The target is a protein from the rotifer Rotaria sp. Silwood2, annotated as containing a type VII secretion system EssD-like domain; the sequence here may be just one domain of it. The site is a surface of strands bordered by helices and loops, mixing aromatic and charged side chains. The binder is a 112-residue nanobody.

Target: MGLSGTVNGKEINKNLFYENANKLEVCHINNDAMGSIKEIYTEPNSKRVQYIYAVIHRRHLDTGSEVSKKCRKILKESYNYVEGDACGHIIARRLGGTGNDIKNLFPQNSQVNNTTYKSMEARVYNHVKSGTGCYTEMHVRLDYDDSNNHSTIEKRPYRIIYLIVFKDAHGQTIRIEADCEENPKSSPTDKLATENVVVLSVSEP

Starting nanobody: EVQLVESGGGLVQAGGSLRLSCVASGINIDGSTMAWYRQPPGNERDWVATIGVFKTQYADSVKGRFTVSRDNAKNTLYLQMNSLEPEDTATYYCWDDNFEIWGQGTLVTVSS

Modelled complex:
């Protein structure tokens, strides 16, 4: 794993991003069963998703699926769904994310302006579409607020952090971007603490 | 040209050790999810180990005996095989999941 960058002059590496992964189970997907999704890290007992890793190639673009009726029901009944939430994809449909597996889905605040995520999705899409053999590696971390759920596991993330590596056809890193999608349970005027992983650029030797 | 080339296979007695190498050319393996598979004579290709973005996983049959590692400076994936058994006899293949390419394979024969 060669993921690293610099924020405010200090080195940030993949171990900081994945600091909670040691205690998790990993499901490695070695085919297209989950579209562009390649690894899912879950808690052993609750199966709550903590990390997703996806590799977006041209063949994955626009191959994702709508949220299935079964998954919609599960989200509404078992995922701490808030009235008015949408059923959101963690890895977008346009980037090959499935709607047929609950592990790629979350209750998403429908009132929040998600311009940052849509812009990120478009940059990934355009990179992969425009260059022969160009692809992206998407690292996703889901953050949960466990402070108030003593007897019930919180399955609605309050924040999703994306770390995206843009690659050329030879696997050389062109750039790395970090983005954060806030997912409050209330209106967008509520203030939330944010934590961003900012990677300015990857220097070539 | 993009390719993976395995080496290090050969004949070894039971209890012995071998280290397989998989050298990539035309691609940079840094950050790739990569795996080792093996195909015993007359059988289907079996998964051996995967080095993922954070965690490495092993098939139960090799856990504790085999170790996957990566040297990004040499653009090379390794499989260290210790305490070899006749059941480990197979052609070993390197796989890069990000580029979806196979190596040509290297034959390992473990004699009793």
């Amino acid at each position: 794993m060669g993921l690293s960058g610099t924020v405010n002059g200090k080195e940030i590496n993949k171990n900081l991003f994945y600091e909670n992964a040691n205690k998790l189970e990993v499901c490695h997907i070695n085919n297209d069963a989950m579209g562009s999704i390649k690894e899912i890290y879950t808690e052993p007992n609750s199966k709550r998703v903590q990390y997703i890793y996806a590799v977006i190639h041209r063949r994955h673009l626009d191959t994702g699926s709508e949220v299935s009726k079964k998954c919609r029901k599960i989200l509404k009944e078992s995922y701490n769904y808030v009235e008015g939430d949408a059923c959101g994809h963690i890895i977008a449909r346009r980037l090959g994310g499935t709607g047929n597996d609950i592990k790629n889905l979350f209750p998403q605040n429908s009132q929040v302006n998600n311009t940052t995520y849509k812009s990120m999705e478009a940059r990934v899409y355009n990179h992969v579409k425009s260059g022969t053999g160009c692809y992206t590696e998407m690292h996703v971390r889901l953050d949960y607020d466990d402070s108030n759920n003593h007897s019930t596991i919180e399955k609605r993330p309050y924040r999703i952090i994306y770390l995206i590596v843009f690659k050329d056809a030879h696997g050389q890193t062109i750039r790395i971007e970090a983005d954060c999608e806030e997912n409050p349970k209330s209106s967008p005027t509520d203030k939330l603490a944010t934590e961003n992983v900012v990677v300015l650029s990857v220097s070539e030797p | 040209e993009v390719q993976l080339v395995e080496s290090g296979g050969g004949l070894v007695q039971a209890g012995g050790s071998l280290r397989l190498s998989c050298v990539a050319s035309g691609i940079n393996i840094d950050g790739s999810t990569m795996a080792w598979y093996r195909q015993p004579p007359g059988n289907e290709r079996d998964w051996v180990a995967t080095i993922g973005v954070f965690k490495t996983q092993y098939a139960d049959s090799v856990k504790g005996r085999f170790t996957v590692s990566r040297d990004n400076a040499k653009n090379t994936l390794y499989l260290q095989m210790n305490s070899l058994e006749p059941e480990d006899t197979a052609t070993y293949y390197c796989w890069d999941d990000n580029f979806e390419i196979w190596g040509q394979g290297t034959l390992v024969t473990v004699s009793s």

Residues are numbered sequentially along each chain, not by an antibody scheme. Structures and outcomes alike are computed rather than measured, with each substitution judged by how a model rates the interface it predicts.

## Trial 1: I27->H

Binder I27, in CDR1, only grazes target H170. With histidine in its place, predicted binding is essentially unchanged. H27 rests against H170, while binder K55 loses a backbone hydrogen bond to target Y41. The added contact seems to bring little, and I27 stays.

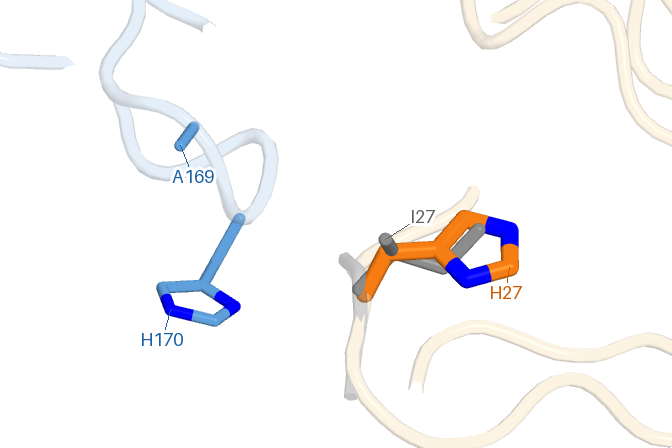
I27->H beside target A169 and H170, with the old side chain gray, the new one orange and target residues blue. The close-ups each come from a single predicted structure, whose polar contacts are dashed; the description keeps to bonds found in a majority of the models.

## Trial 2: F54->T

In CDR2, binder F54 lies against target Y18, A21, N22 and Y41, and its backbone hydrogen-bonds to Y41. The threonine variant is predicted to bind far worse and has no reliable placement on the target. In this design, the broad ring may be needed to hold the loop in place. F54 is retained.

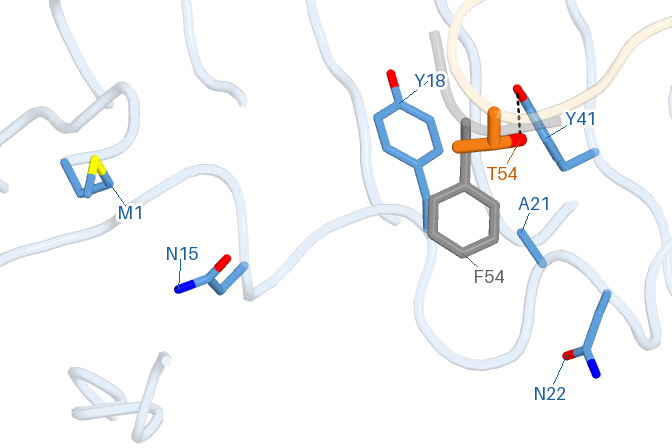
F54->T with target Y18, A21, N22 and Y41.

## Trial 3: G52->K

Binder G52, also in CDR2, makes only marginal contact with target E39. Lysine here makes predicted binding much weaker, leaving the complex uncertain. A nearby glutamate does not guarantee a useful salt bridge, and the long, charged side chain may fit this spot poorly. The substitution is dropped.

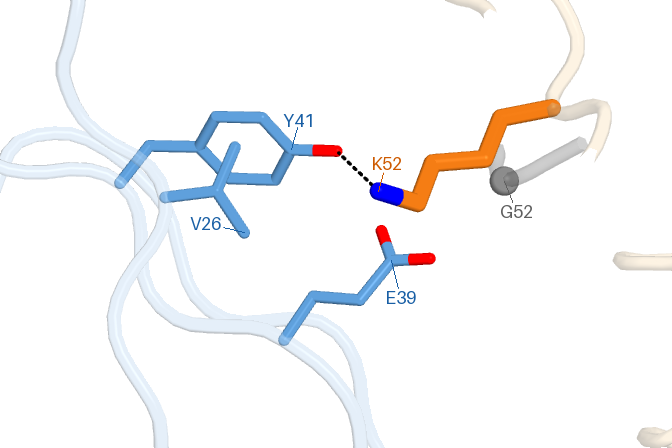
G52->K with target V26, E39 and Y41.

## Trial 4: G31->K

Binder G31 in CDR1 brushes target Y53 and E137. The lysine variant is predicted to bind much worse, and the model cannot position it with confidence. Glycine needs little room and allows unusual backbone angles, either of which could matter here. G31 stays.

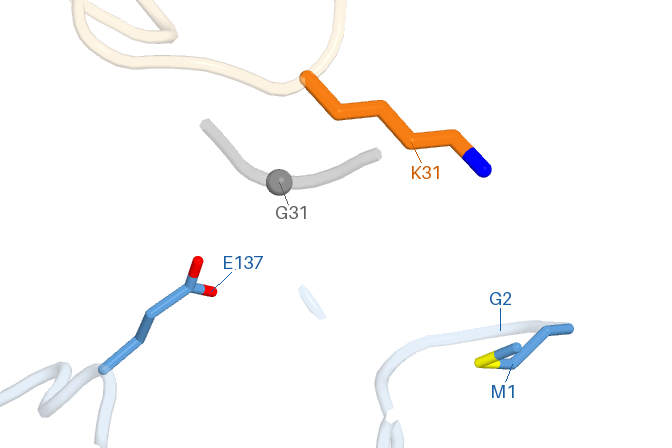
G31->K with target M1, G2 and E137.

## Trial 5: V53->F

Binder V53 nestles among target Y18, Y41, Y53 and H139, with a backbone hydrogen bond to E39. Predicted binding falls sharply with phenylalanine, and no dependable complex emerges. Valine probably fills this aromatic hollow already, leaving too little space for another ring, so it is kept.

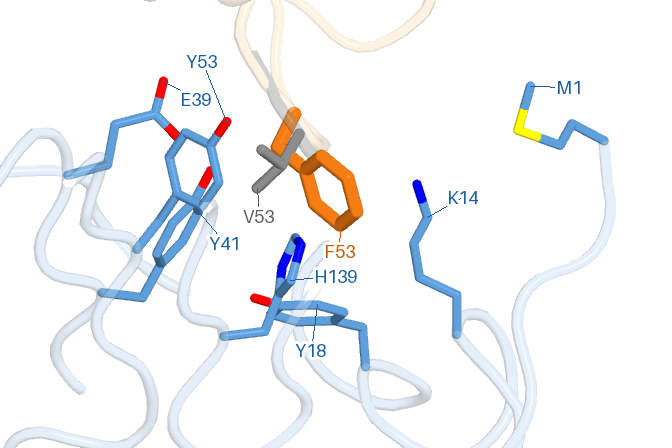
V53->F with target Y18, E39, Y41, Y53 and H139.

## Trial 6: D30->V

Binder D30 in CDR1 hydrogen-bonds through its backbone to target K167. With valine, the nanobody is predicted to bind far worse, and its placement is unresolved. The contacts do not explain this, since valine retains the backbone groups, though its branching might distort the loop. D30 remains.

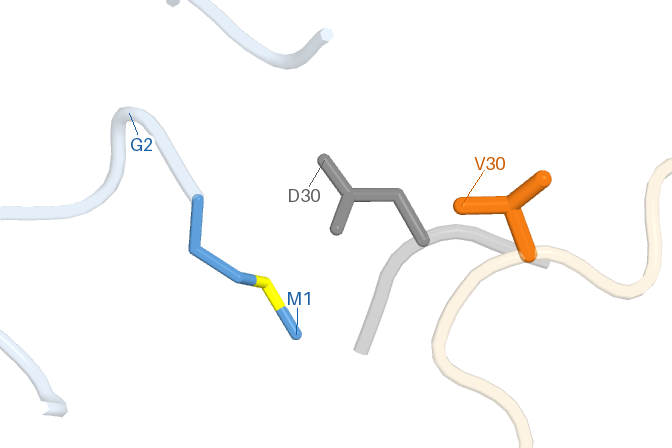
D30->V with target M1 and G2.

## Trial 7: E100->R

Binder E100 in CDR3 forms a salt bridge with target R59 but sits near the like charge of target D32. After this charge reversal, predicted binding is stronger.

R100 now pairs with D32 and has R59 as its like-charged neighbour. Elsewhere, binder K55 gains contact with target N22 and a backbone hydrogen bond to H28. Binder D97 lies less closely against target K38, and binder N98 loses hydrogen bonds to target Y53 and E137. Pairing with D32 may be the more useful arrangement, although these other shifts cloud the explanation. This becomes the best design so far.

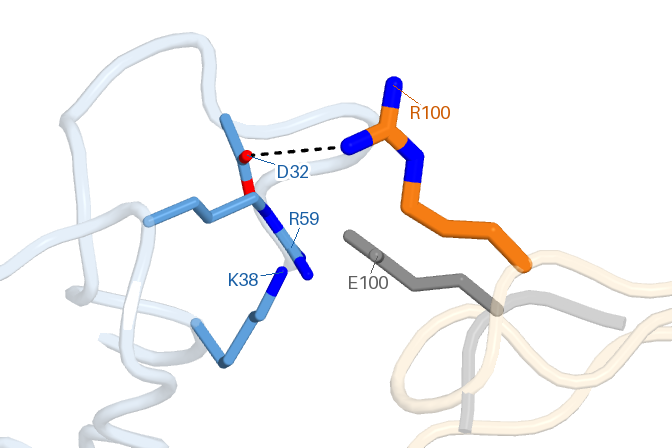
E100->R with target D32, K38 and R59.

## Trial 8: G52->L

In the design carrying R100, binder G52 lightly touches target H28 and E39. The leucine variant is predicted to bind better.

L52 fits against target V26, H28 and E39. Binder T50 loses its contact with H28, and K55 gives up the two contacts it has just gained. Leucine likely fills a space that glycine leaves empty, without the cost of burying a charge as lysine might. L52 is carried forward with R100.

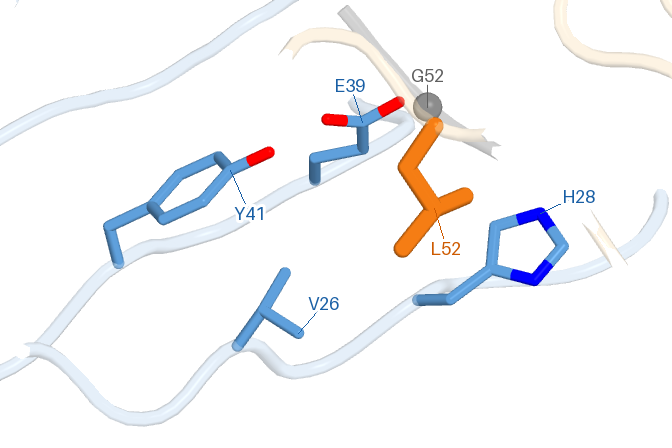
G52->L with target V26, H28, E39 and Y41.

## Trial 9: F54->T

With L52 and R100 present, binder F54 contacts target Y18, A21 and Y41 and retains its backbone hydrogen bond to Y41. Threonine in this setting gives stronger predicted binding.

T54 preserves those contacts and adds another hydrogen bond to Y41, which its hydroxyl makes possible, while binder K55 loses one to the backbone of target N22. The same substitution fares very badly in trial 2, so its effect depends on the rest of the binder. Perhaps L52 now steadies the loop and makes the ring dispensable, but R100 has also arrived, and their roles are not separated. The best design so far now carries L52, T54 and R100.

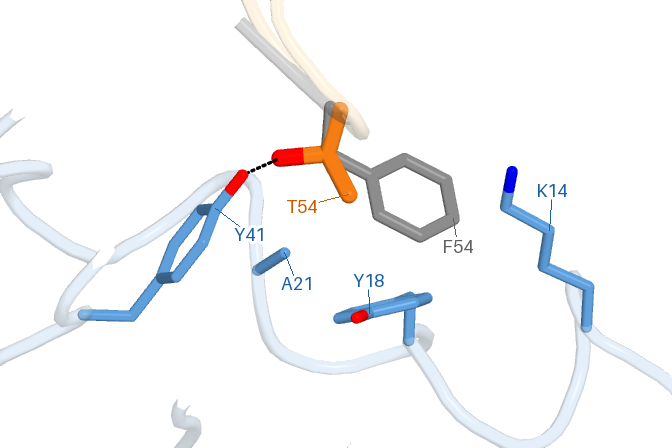
F54->T with target K14, Y18, A21 and Y41.

## Trial 10: D97->H

Binder D97 in CDR3 makes a salt bridge with target K38. Histidine leaves predicted binding much weaker, with no trustworthy model of the complex. Being mostly neutral, it cannot replace the negative charge facing the lysine, which probably explains the loss. D97 is kept.

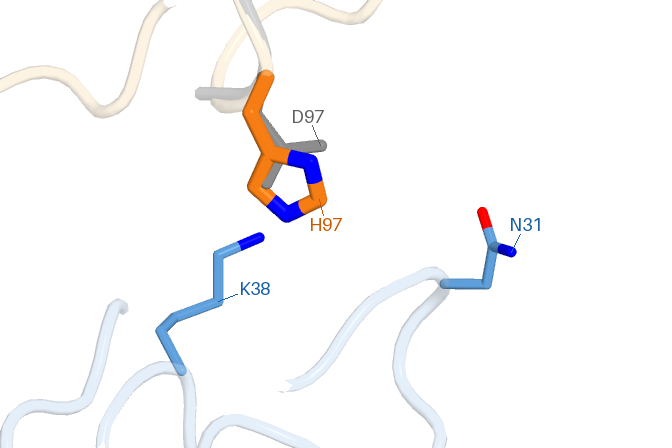
D97->H, overlaid on the earlier design's pose, with target N31 and K38.

## Trial 11: N98->F

The backbone of binder N98 hydrogen-bonds to target H57. With phenylalanine, the design is predicted to bind far worse and finds no settled position. A bulky ring could crowd the target or bend CDR3, though the backbone contact alone offers no explanation. N98 stays.

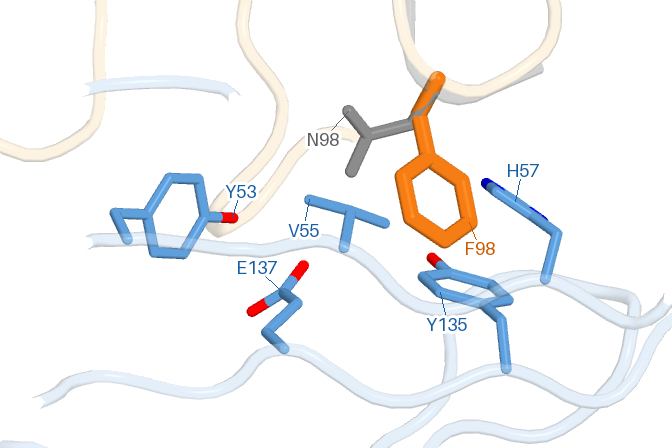
N98->F, overlaid on the earlier design's pose, with target Y53, V55, H57, Y135 and E137.

## Trial 12: G31->R

In the best design so far, binder G31 makes a backbone hydrogen bond to target Y53. Arginine greatly weakens predicted binding, and the docking becomes uncertain. As with lysine, a long side chain seems hard to accommodate here, despite the nearby negative charge of target E137. Glycine is retained.

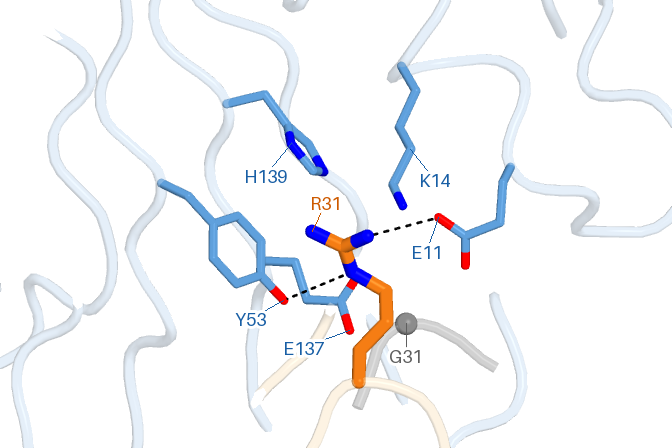
G31->R with target E11, K14, Y53, E137 and H139.

## Trial 13: L52->V

Binder L52 sits against target V26, H28 and E39. Shortened to valine, it yields a design predicted to bind much worse, whose placement is unreliable. Hydrophobicity alone is evidently not enough: valine branches close to the backbone and may lack the reach or shape to fill this space. L52 stays.

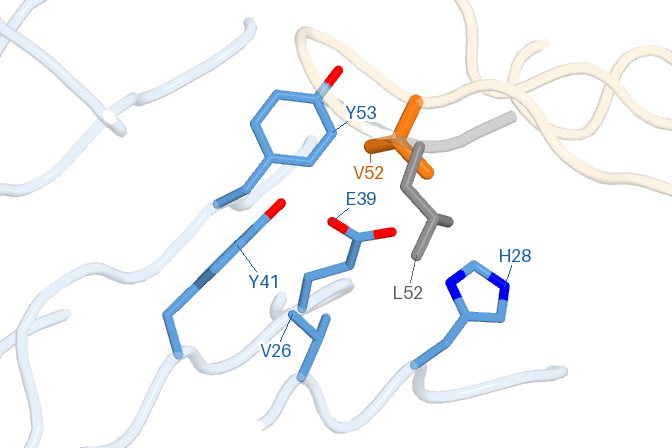
L52->V with target V26, H28, E39, Y41 and Y53.

## Trial 14: L52->K

Binder L52, still in contact with target V26, H28 and E39, is next exchanged for lysine. Predicted binding is far weaker, and the model settles on no convincing complex. Lysine has now fared badly in two backgrounds, which with the valine result suggests a need for both nonpolar character and leucine's shape. The substitution is discarded.

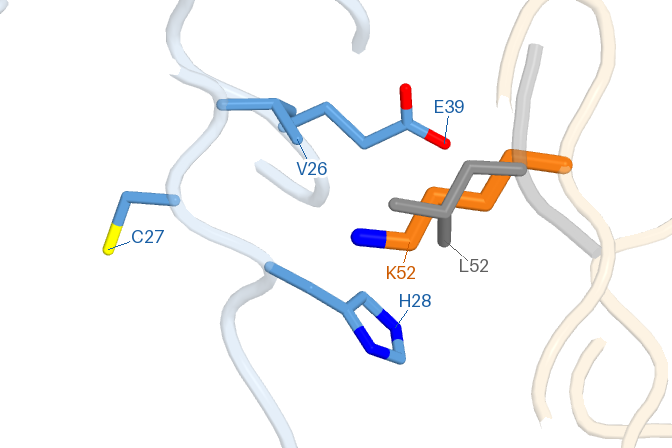
L52->K, overlaid on the earlier design's pose, with target V26, C27, H28 and E39.

## Trial 15: G31->F

Phenylalanine replaces binder G31, whose backbone hydrogen-bonds to target Y53. The variant is predicted to bind worse, though less severely than with lysine or arginine.

The hydrogen bond survives, the ring meets target G2, L3 and K14, and binder T33 gains contact with target H28. More contacts need not mean a better design. All three large replacements may strain a loop suited to glycine, with the ring's contacts partly compensating. G31 is kept.

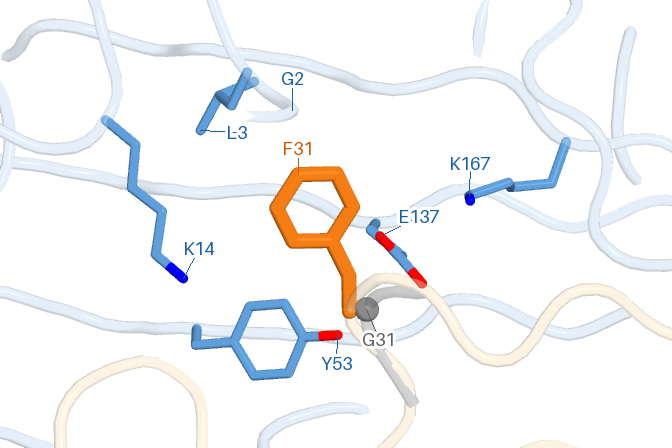
G31->F with target G2, L3, K14, Y53, E137 and K167.

## Trial 16: S32->V

Binder S32 in CDR1 has only a glancing contact with target E137. Valine makes predicted binding much weaker and leaves the arrangement of the two proteins in doubt. So faint a contact cannot explain the result; serine may instead support the loop's own shape. S32 remains.

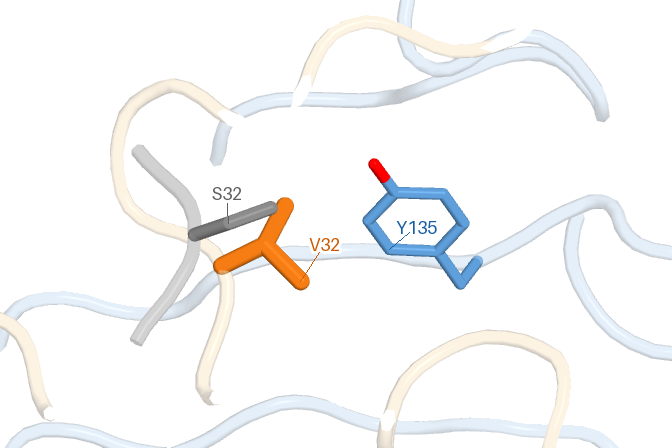
S32->V with target Y135.

## The resulting design

The best design overall comes from trial 9 and combines G52->L, F54->T and E100->R. It is predicted to bind far better than the starting nanobody, with a confidently modelled interface.

Final nanobody: EVQLVESGGGLVQAGGSLRLSCVASGINIDGSTMAWYRQPPGNERDWVATILVTKTQYADSVKGRFTVSRDNAKNTLYLQMNSLEPEDTATYYCWDDNFRIWGQGTLVTVSS

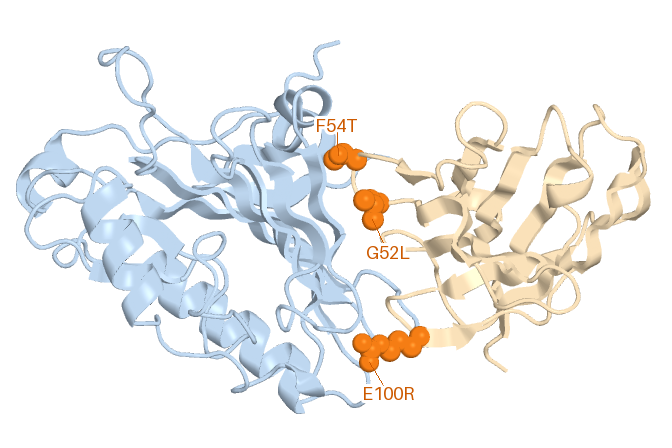
The final complex, with the target pale blue, the binder pale orange and side chains that differ from the start shown as orange spheres.

## What this target wants

The predictions favor a closely fitted CDR2. Binder position 52 suits leucine against target V26, H28 and E39, and position 53 suits a compact valine among the target's aromatic residues. Position 54 favors threonine hydrogen-bonded to target Y41, but this is seen only with L52 and R100 present. Binder K55, never varied, reaches the backbone of target A21 and L24.

In CDR3, the predictions favor a negative charge at position 97 for target K38 and arginine at 100 for target D32. Between them, binder N98 bonds to target H57, and the untested F99 rests on target Y135 and H170. CDR1 contributes mainly hydrogen bonds, from binder N28, D30 and G31 to target H170, K167 and Y53 respectively.

The substitutions to avoid, on these predictions, are large side chains at binder position 31, valine at 30 or 32, lysine or valine at 52, phenylalanine at 53 or 98, and histidine in place of the charge at 97.